An isoleucine sits just before the Ala-Gly-Gly tip of the target, a MoaD/ThiS family protein from a Nitrososphaeria archaeon, and gives its C-terminal tail a prominent hydrophobic side chain. The site extended from this tail across a β-sheet face to loops bearing charged residues.

Target sequence: MVKVTVKAFATIREAIGEFGKISLEFPEQVTVKNLIEVLSKNFGEKFNSEVLDDNGLPKKTIKIFVNGRDIEFLDGLSTNLKDGDEVSLIPPIAGG

Starting design, a 66-residue minibinder: DEEEELEKNFETIFEILAEPFPEDISEGEAERQFISIIKTWMPGVSERIIRRYFKKFLEFMKEINQ

Computed backbone of the complex, before any changes:
């Protein structure tokens, strides 16, 4: 069992509810991409419009952190998640 | 005015990024990450200004952890 905590900020927080913090459990190890796909499926168009581009990939302006580190400094969407990992989804600020 | 708007934007950014950086992240690593984020969100802001606000961000973090 891999338990991942998702923290969503600002407008993404409103899309997922729960004050922007939810826990998801996976039977096996997953990547950041897999996590995003599950969130998209669970929360639908409100999540998709805030986070995904027209190709179904995270918008370039959305920052994704794993345990406080930007995935750009890890393996990007292919970054593997471990039990207890915390993933933050952060939209651009004010008019960004 | 423009400087007031910039300060407001950074205030919001500080609140968003107030989550503790990892215990094992160095200040240099944190600064690189901060710069990368700001360049993505506000590409017109000079690196000199970003570094100045990073120092303010560190002070902000110390105050909220008291």
């Amino acid at each position: 069992m891999v338990k991942v905590t998702v923290k969503a900020f600002a407008t993404i927080r409103e899309a997922i509810g729960e004050f922007g913090k939810i826990s998801l459990e996976f039977p096996e190890q997953v990547t950041v991409k897999n996590l995003i796909e599950v969130l998209s499926k669970n929360f639908g168009e409100k999540f998709n419009s805030e986070v995904l581009d027209d190709n179904g990939l995270p918008k370039k302006t959305i920052k994704i952190f794993v345990n406080g580190r930007d995935i750009e400094f890890l393996d990007g969407l292919s970054t593997n998640l471990k039990d207890g990992d915390e993933v933050s989804l952060i939209p651009p600020i004010a008019g960004g | 005015d423009e400087e007031e708007e910039l300060e407001k934007n950074f205030e919001t950014i500080f609140e968003i990024l107030a989550e503790p950086f990892p215990e094992d992240i160095s200040e240099g690593e944190a600064e690189r990450q901060f710069i990368s984020i700001i360049k993505t969100w506000m590409p017109g802001v000079s690196e000199r200004i970003i570094r100045r606000y990073f120092k303010k961000f560190l002070e902000f973090m110390k105050e909220i952890n008291q």

Initially, the binder's first helix lay along target Ile93 and reached Lys7 and Phe9 on the sheet. Its second helix met the target loop from Gly68 to Phe73, with binder Trp41 lodged between target Lys63 and the tail. All structures and binding effects described here were computed, and are plausible estimates rather than measurements. Each round edited the best design so far, called the incumbent.

## Round 1: S36Y

The S36Y variant showed a loss of predicted affinity. Ser36, on the binder's second helix, had rested against target Phe73, and with tyrosine there the complex could not be modelled reliably. The ring may have been too bulky for the space.

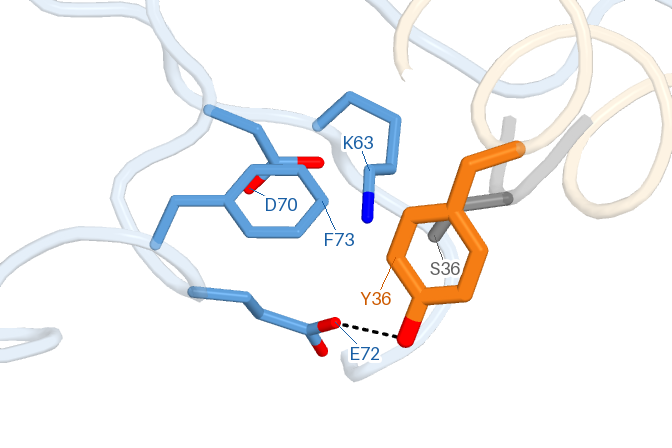
S36Y near target Lys63, Asp70, Glu72 and Phe73, with the old side chain gray, the new one orange and target residues blue. Only one of the repeated predictions is pictured each time, with dashes for its possible hydrogen bonds; the text follows the consensus of the predictions, so the two can differ.

## Round 2: Q33L

Judged against the incumbent, Q33L diminished predicted binding. Binder Gln33, on the second helix, had hydrogen-bonded to the backbone of target Gly68 and Asp70, and the leucine variant had no dependable binding mode. Exposed backbone needs polar partners, which leucine cannot supply, and this probably contributed.

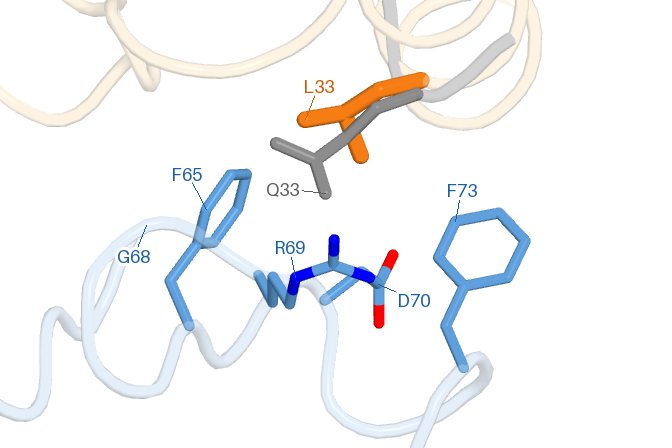
Q33L with target Phe65, Gly68, Arg69, Asp70 and Phe73.

## Round 3: N9R, I16V and M61F

Introducing N9R, I16V and M61F together tightened predicted binding, and all three were carried forward. On the binder's first helix, Arg9 reached target Gly95 where asparagine had touched Ile93, while the smaller Val16 still met Ile93. Binder position 61, on the third helix, had no lasting target contact either way. No edit could be credited individually.

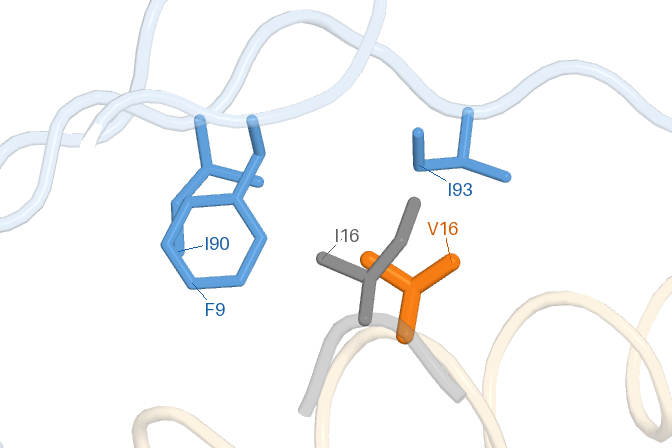
I16V with target Phe9, Ile90 and Ile93.

## Round 4: P20V

P20V had higher computed affinity than the incumbent and replaced it. At the end of the binder's first helix, valine kept proline's contacts with target Phe9 and Phe65 but lost Ile90. Binder Val16 shifted from target Ile93 to Phe9 and Ile90, while binder Phe21 and Gln33 left Phe65. Removing proline's backbone constraint may have let the helix settle better on the hydrophobic sheet.

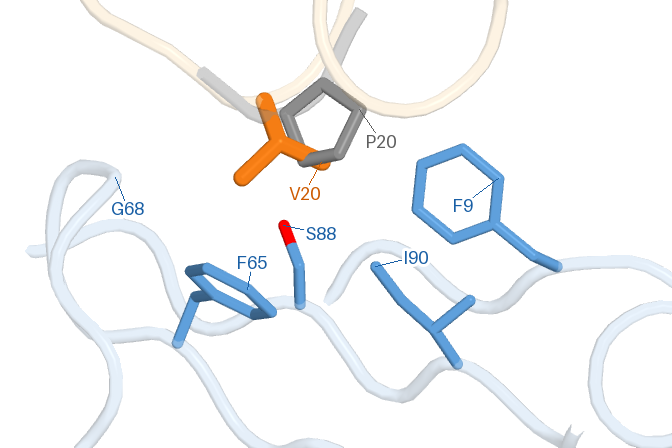
P20V with target Phe9, Phe65, Gly68, Ser88 and Ile90.

## Round 5: E19F, R32N and Q33E

In the predictions, E19F, R32N and Q33E together appeared to compromise binding severely. Binder Phe19 touched target Lys7 but lost glutamate's backbone hydrogen bond to it and the Phe9 contact, while position 32 still only grazed Phe73. Binder Glu33 gained a salt bridge to target Arg69, but lost the Gly68 hydrogen bond and brought negative charge near Asp70. Repulsion there was one plausible cause.

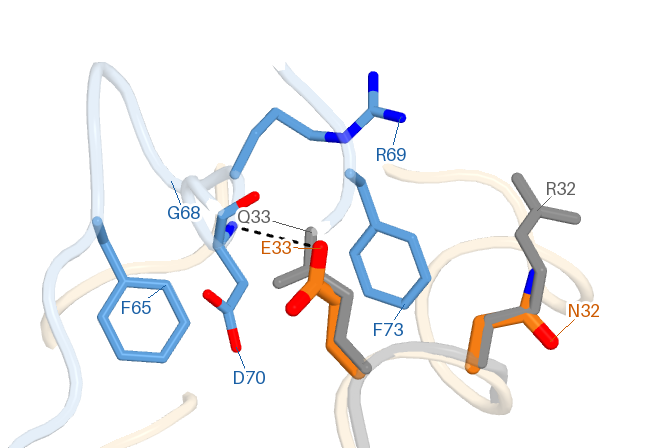
Q33E and R32N with target Phe65, Gly68, Arg69, Asp70 and Phe73.

## Round 6: T12A

T12A brought a large gain in predicted affinity and was retained. Thr12, on the binder's first helix, had pressed against target Ile93, whereas alanine only brushed Ile93 and Gly95. Binder Arg9 now reached target Ala94, and binder Val16 regained Ile93. The small, helix-favoring side chain may have let the tail lie closer.

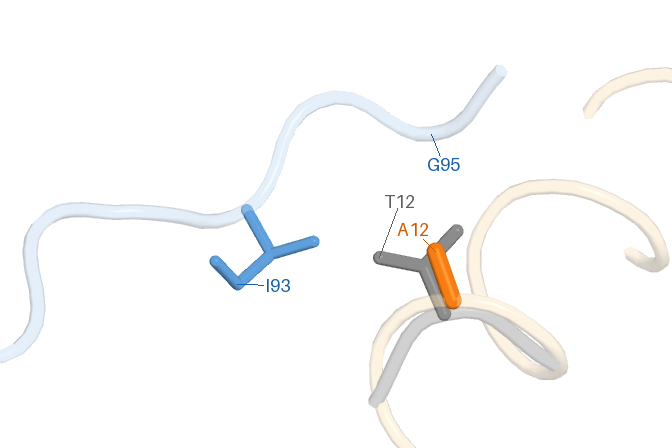
T12A with target Ile93 and Gly95.

## Round 7: I13M

Relative to the incumbent, I13M greatly diminished modelled binding. Both side chains touched target Ile93 from the binder's first helix, although binder Ser36 lost a hydrogen bond to target Lys63. The contacts did not explain so large a loss; branched isoleucine may have offered a firmer surface than flexible methionine.

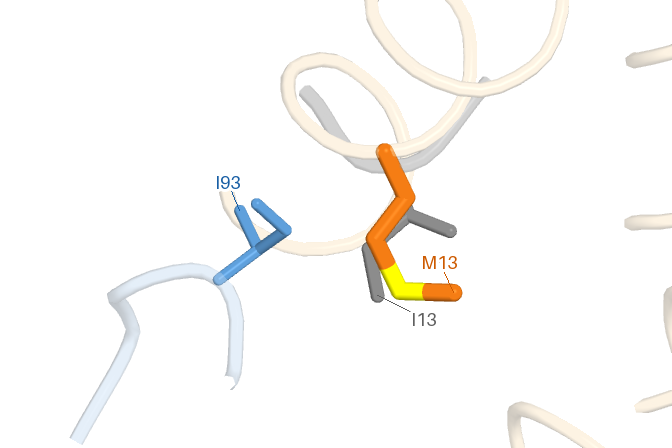
I13M with target Ile93.

## Round 8: W41V

With W41V introduced, predicted binding became much looser. Binder Trp41 had hydrogen-bonded to the backbone of target Thr61 and lain against Lys63, Ile90, Pro91, Pro92 and Ile93. Valine maintained none of this, presumably being too short to fill the pocket, and binder Gln33 also lost its bond to target Gly68.

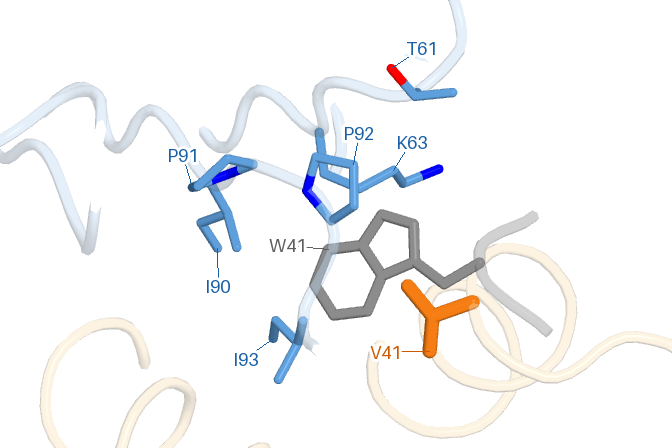
W41V with target Thr61, Lys63, Ile90, Pro91, Pro92 and Ile93.

## Round 9: A12G, V16P and F21Q

The variant carrying A12G, V16P and F21Q had far lower computed affinity than the incumbent. On the binder, Gly12 only grazed target Ile93, Pro16 lost Ile90, and Gln21 gave up light contacts with Phe65 and Gly68. The hydrogen bond from binder Arg9 to the target's Ile93 backbone also disappeared. Glycine and proline both destabilize helices, so the first helix may have suffered, though neither edit was tested alone.

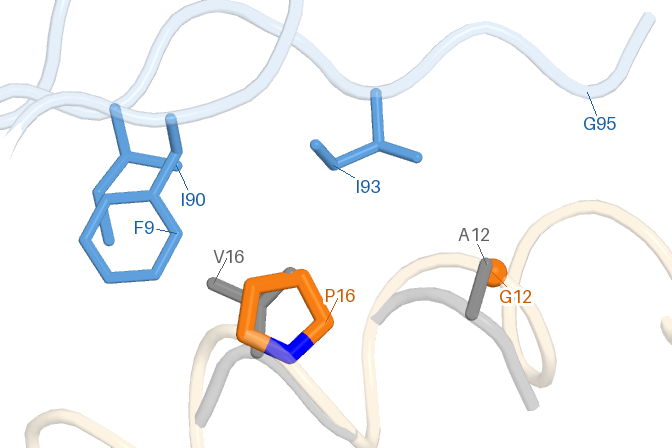
V16P and A12G with target Phe9, Ile90, Ile93 and Gly95.

## Round 10: E3R

E3R appeared neutral for predicted binding and was not adopted. Position 3, at the start of the binder's first helix, stayed clear of the target with either charge, which probably explained the indifference.

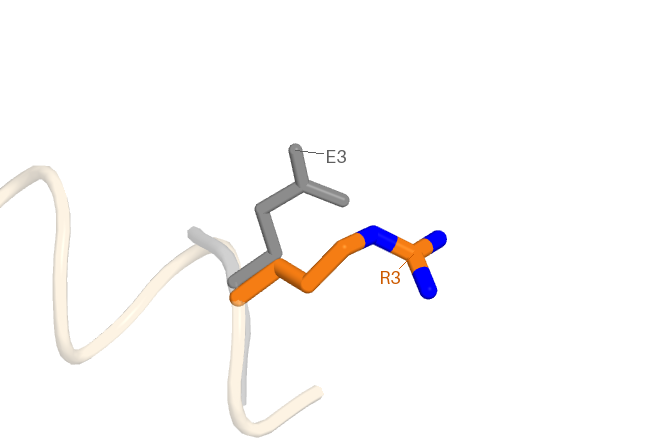
E3R, with no target residue near enough to be drawn.

## Round 11: E7R

E7R left predicted affinity at about parity, so the incumbent stood. One turn further along the same binder helix, neither glutamate nor arginine engaged the target persistently, leaving the reversed charge without an evident partner.

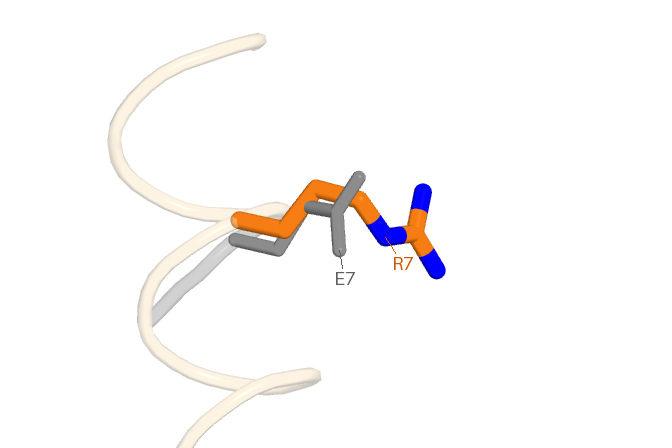
E7R, with no target residue within drawing range.

## Round 12: E19D, R32A and W41F

Compared with the incumbent, E19D, R32A and W41F together sharply diminished predicted binding. Binder Asp19 formed a salt bridge with target Lys7, and binder Ala32 met Phe73. Binder Phe41 kept tryptophan's nonpolar contacts but, lacking a ring NH, could not bond to target Thr61. Binder Arg9 and Gln33 also lost bonds to target Ile93 and Gly68, respectively. W41F was a plausible cause, but was not isolated.

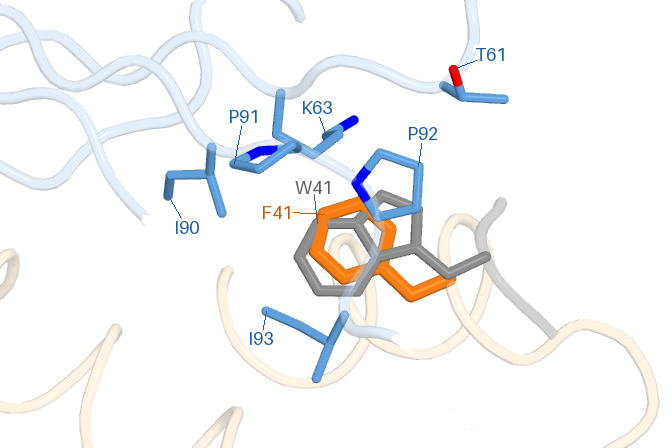
W41F with target Thr61, Lys63, Ile90, Pro91, Pro92 and Ile93.

## Round 13: R9Y

Introducing R9Y loosened predicted binding considerably. Like arginine, binder Tyr9 hydrogen-bonded to the backbone of target Ile93 and touched Ala94 and Gly95, and it also leaned on Ile93. These contacts did not account for the loss. Arginine's positive charge may have suited the nearby C-terminal carboxylate, although no salt bridge was seen.

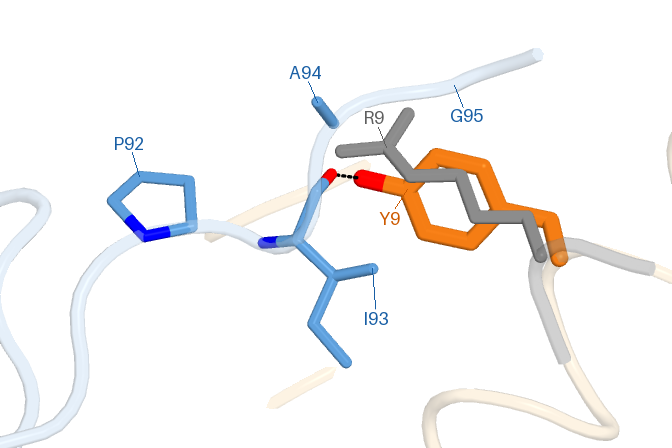
R9Y with target Pro92, Ile93, Ala94 and Gly95.

## Round 14: R9L, R32W and T40E

The combination of R9L, R32W and T40E fell far below the incumbent in computed affinity. Binder Leu9 lay along the target's tail without hydrogen-bonding to it, and binder Trp32 rested on target Phe73. Binder Glu40 lost threonine's hydrogen bond to target Lys63 and formed no salt bridge, while binder Ser36 lost its Lys63 bond too. Added nonpolar contact apparently failed to repay these losses, though each edit's share was unknown.

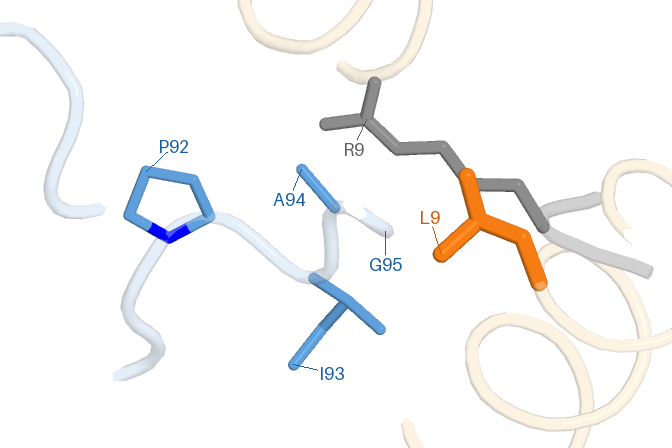
R9L with target Pro92, Ile93, Ala94 and Gly95.

## Round 15: V16N

By the computed result, V16N appeared to compromise binding heavily. Binder Val16 had bridged target Phe9, Ile90 and Ile93, whereas asparagine touched only Phe9. Hydrogen bonds from binder Arg9 and Ser36 were lost as well. A polar amide probably sat poorly in this hydrophobic cluster.

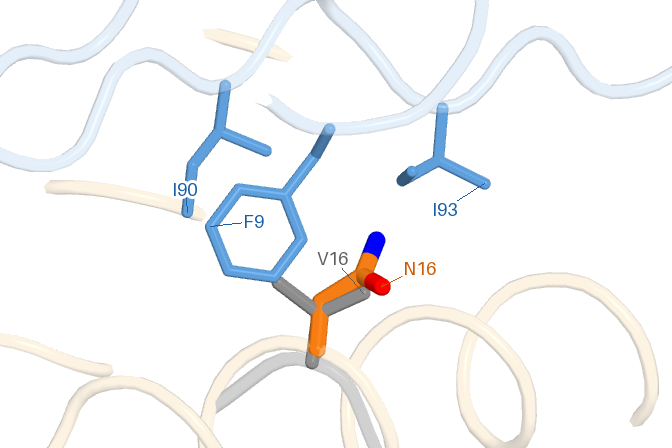
V16N with target Phe9, Ile90 and Ile93.

## Round 16: E19Y, Q33W and W41F

E19Y, Q33W and W41F together produced a large loss of predicted affinity. The binder's placement became too uncertain for new contacts to be read. The edits altered its contact with target Lys7 and Phe9 and removed the groups that had bonded to the backbone of Gly68, Asp70 and Thr61, so several causes were possible.

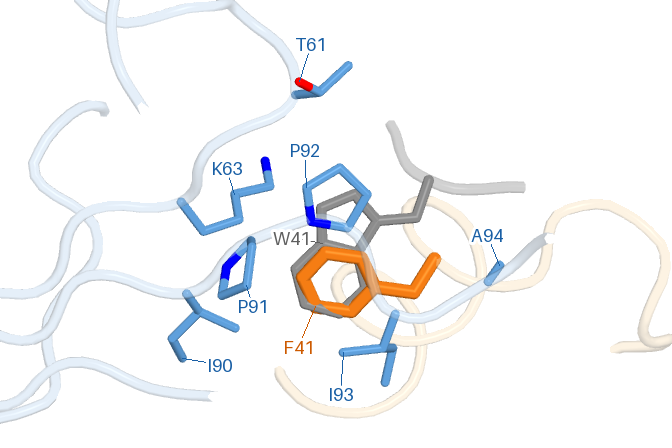
W41F with target Thr61, Lys63, Ile90, Pro91, Pro92, Ile93 and Ala94.

## Round 17: E19M

Judged against the incumbent, E19M made essentially no change to predicted binding and was not kept. Binder Glu19, late in the first helix, had touched target Lys7 and Phe9. Methionine kept the Phe9 contact and hydrogen-bonded to Lys7 through the backbone, suggesting that negative charge was dispensable here.

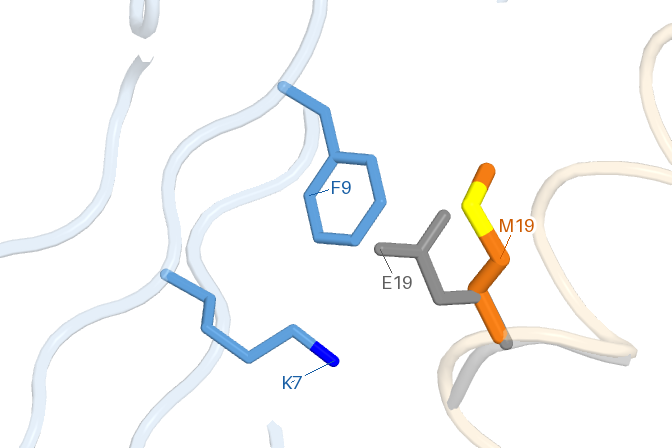
E19M with target Lys7 and Phe9.

## Round 18: E29L

Once E29L was introduced, predicted binding tightened, and the variant became the incumbent. On the binder's second helix, a salt bridge to target Arg69 gave way to nonpolar contact with the same residue. Binder Val20 gained target Ser88 and Ile90, and binder Phe21 gained Phe65. Exposed salt bridges often contribute little, and covering arginine's aliphatic stem may have been worth more.

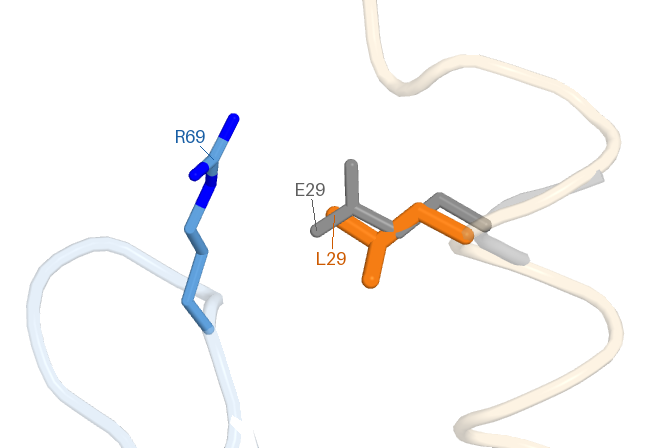
E29L with target Arg69.

## Round 19: S36N

S36N had computed affinity similar to that of the incumbent, which remained in place. Binder Ser36 had hydrogen-bonded to target Lys63 and Glu72, and asparagine bonded to Asp70 and Glu72 instead. One small polar residue seemed to serve about as well as another.

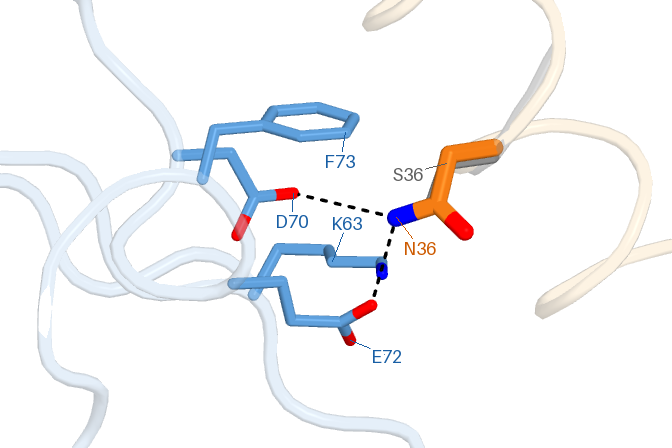
S36N with target Lys63, Asp70, Glu72 and Phe73.

## What the predictions favor

The best design was the round 18 variant, carrying N9R, T12A, I16V, P20V, E29L and M61F. Its interface was modelled with confidence, and its predicted binding was far better than that of the starting design.

Final sequence: DEEEELEKRFEAIFEVLAEVFPEDISEGLAERQFISIIKTWMPGVSERIIRRYFKKFLEFFKEINQ

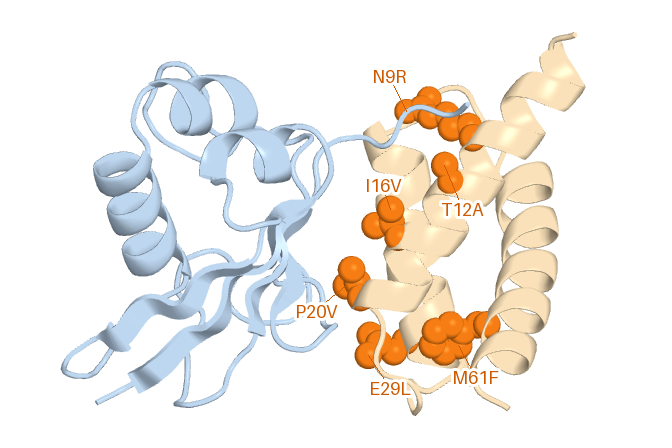
The final complex, with the target pale blue, the binder pale orange and side chains that differ from the start as orange spheres.

Along the target's tail, the predictions favored arginine at binder position 9, a small alanine at 12 and isoleucine at 13. Over the sheet around target Phe9, Phe65 and Ile90, they favored compact hydrophobic residues, with valine at binder positions 16 and 20, supported by Phe21 and Ile37. Binder Trp41 supplied both bulk for the pocket beside the tail and a hydrogen bond to target Thr61.

At the charged loop, they favored leucine at binder position 29 against target Arg69, glutamine at 33 for the exposed backbone, and a small polar residue at 36. Binder Thr40 bonded to target Lys63, though it was never varied alone. Binder positions 3, 7 and 19 tolerated the single edits tried.

On the binder, the predictions argued against tyrosine at 9 or 36, methionine at 13, a polar residue at 16, leucine at 33 and a small side chain at 41. Less directly, they discouraged helix-breaking residues within the first helix and negative charge beside target Asp70.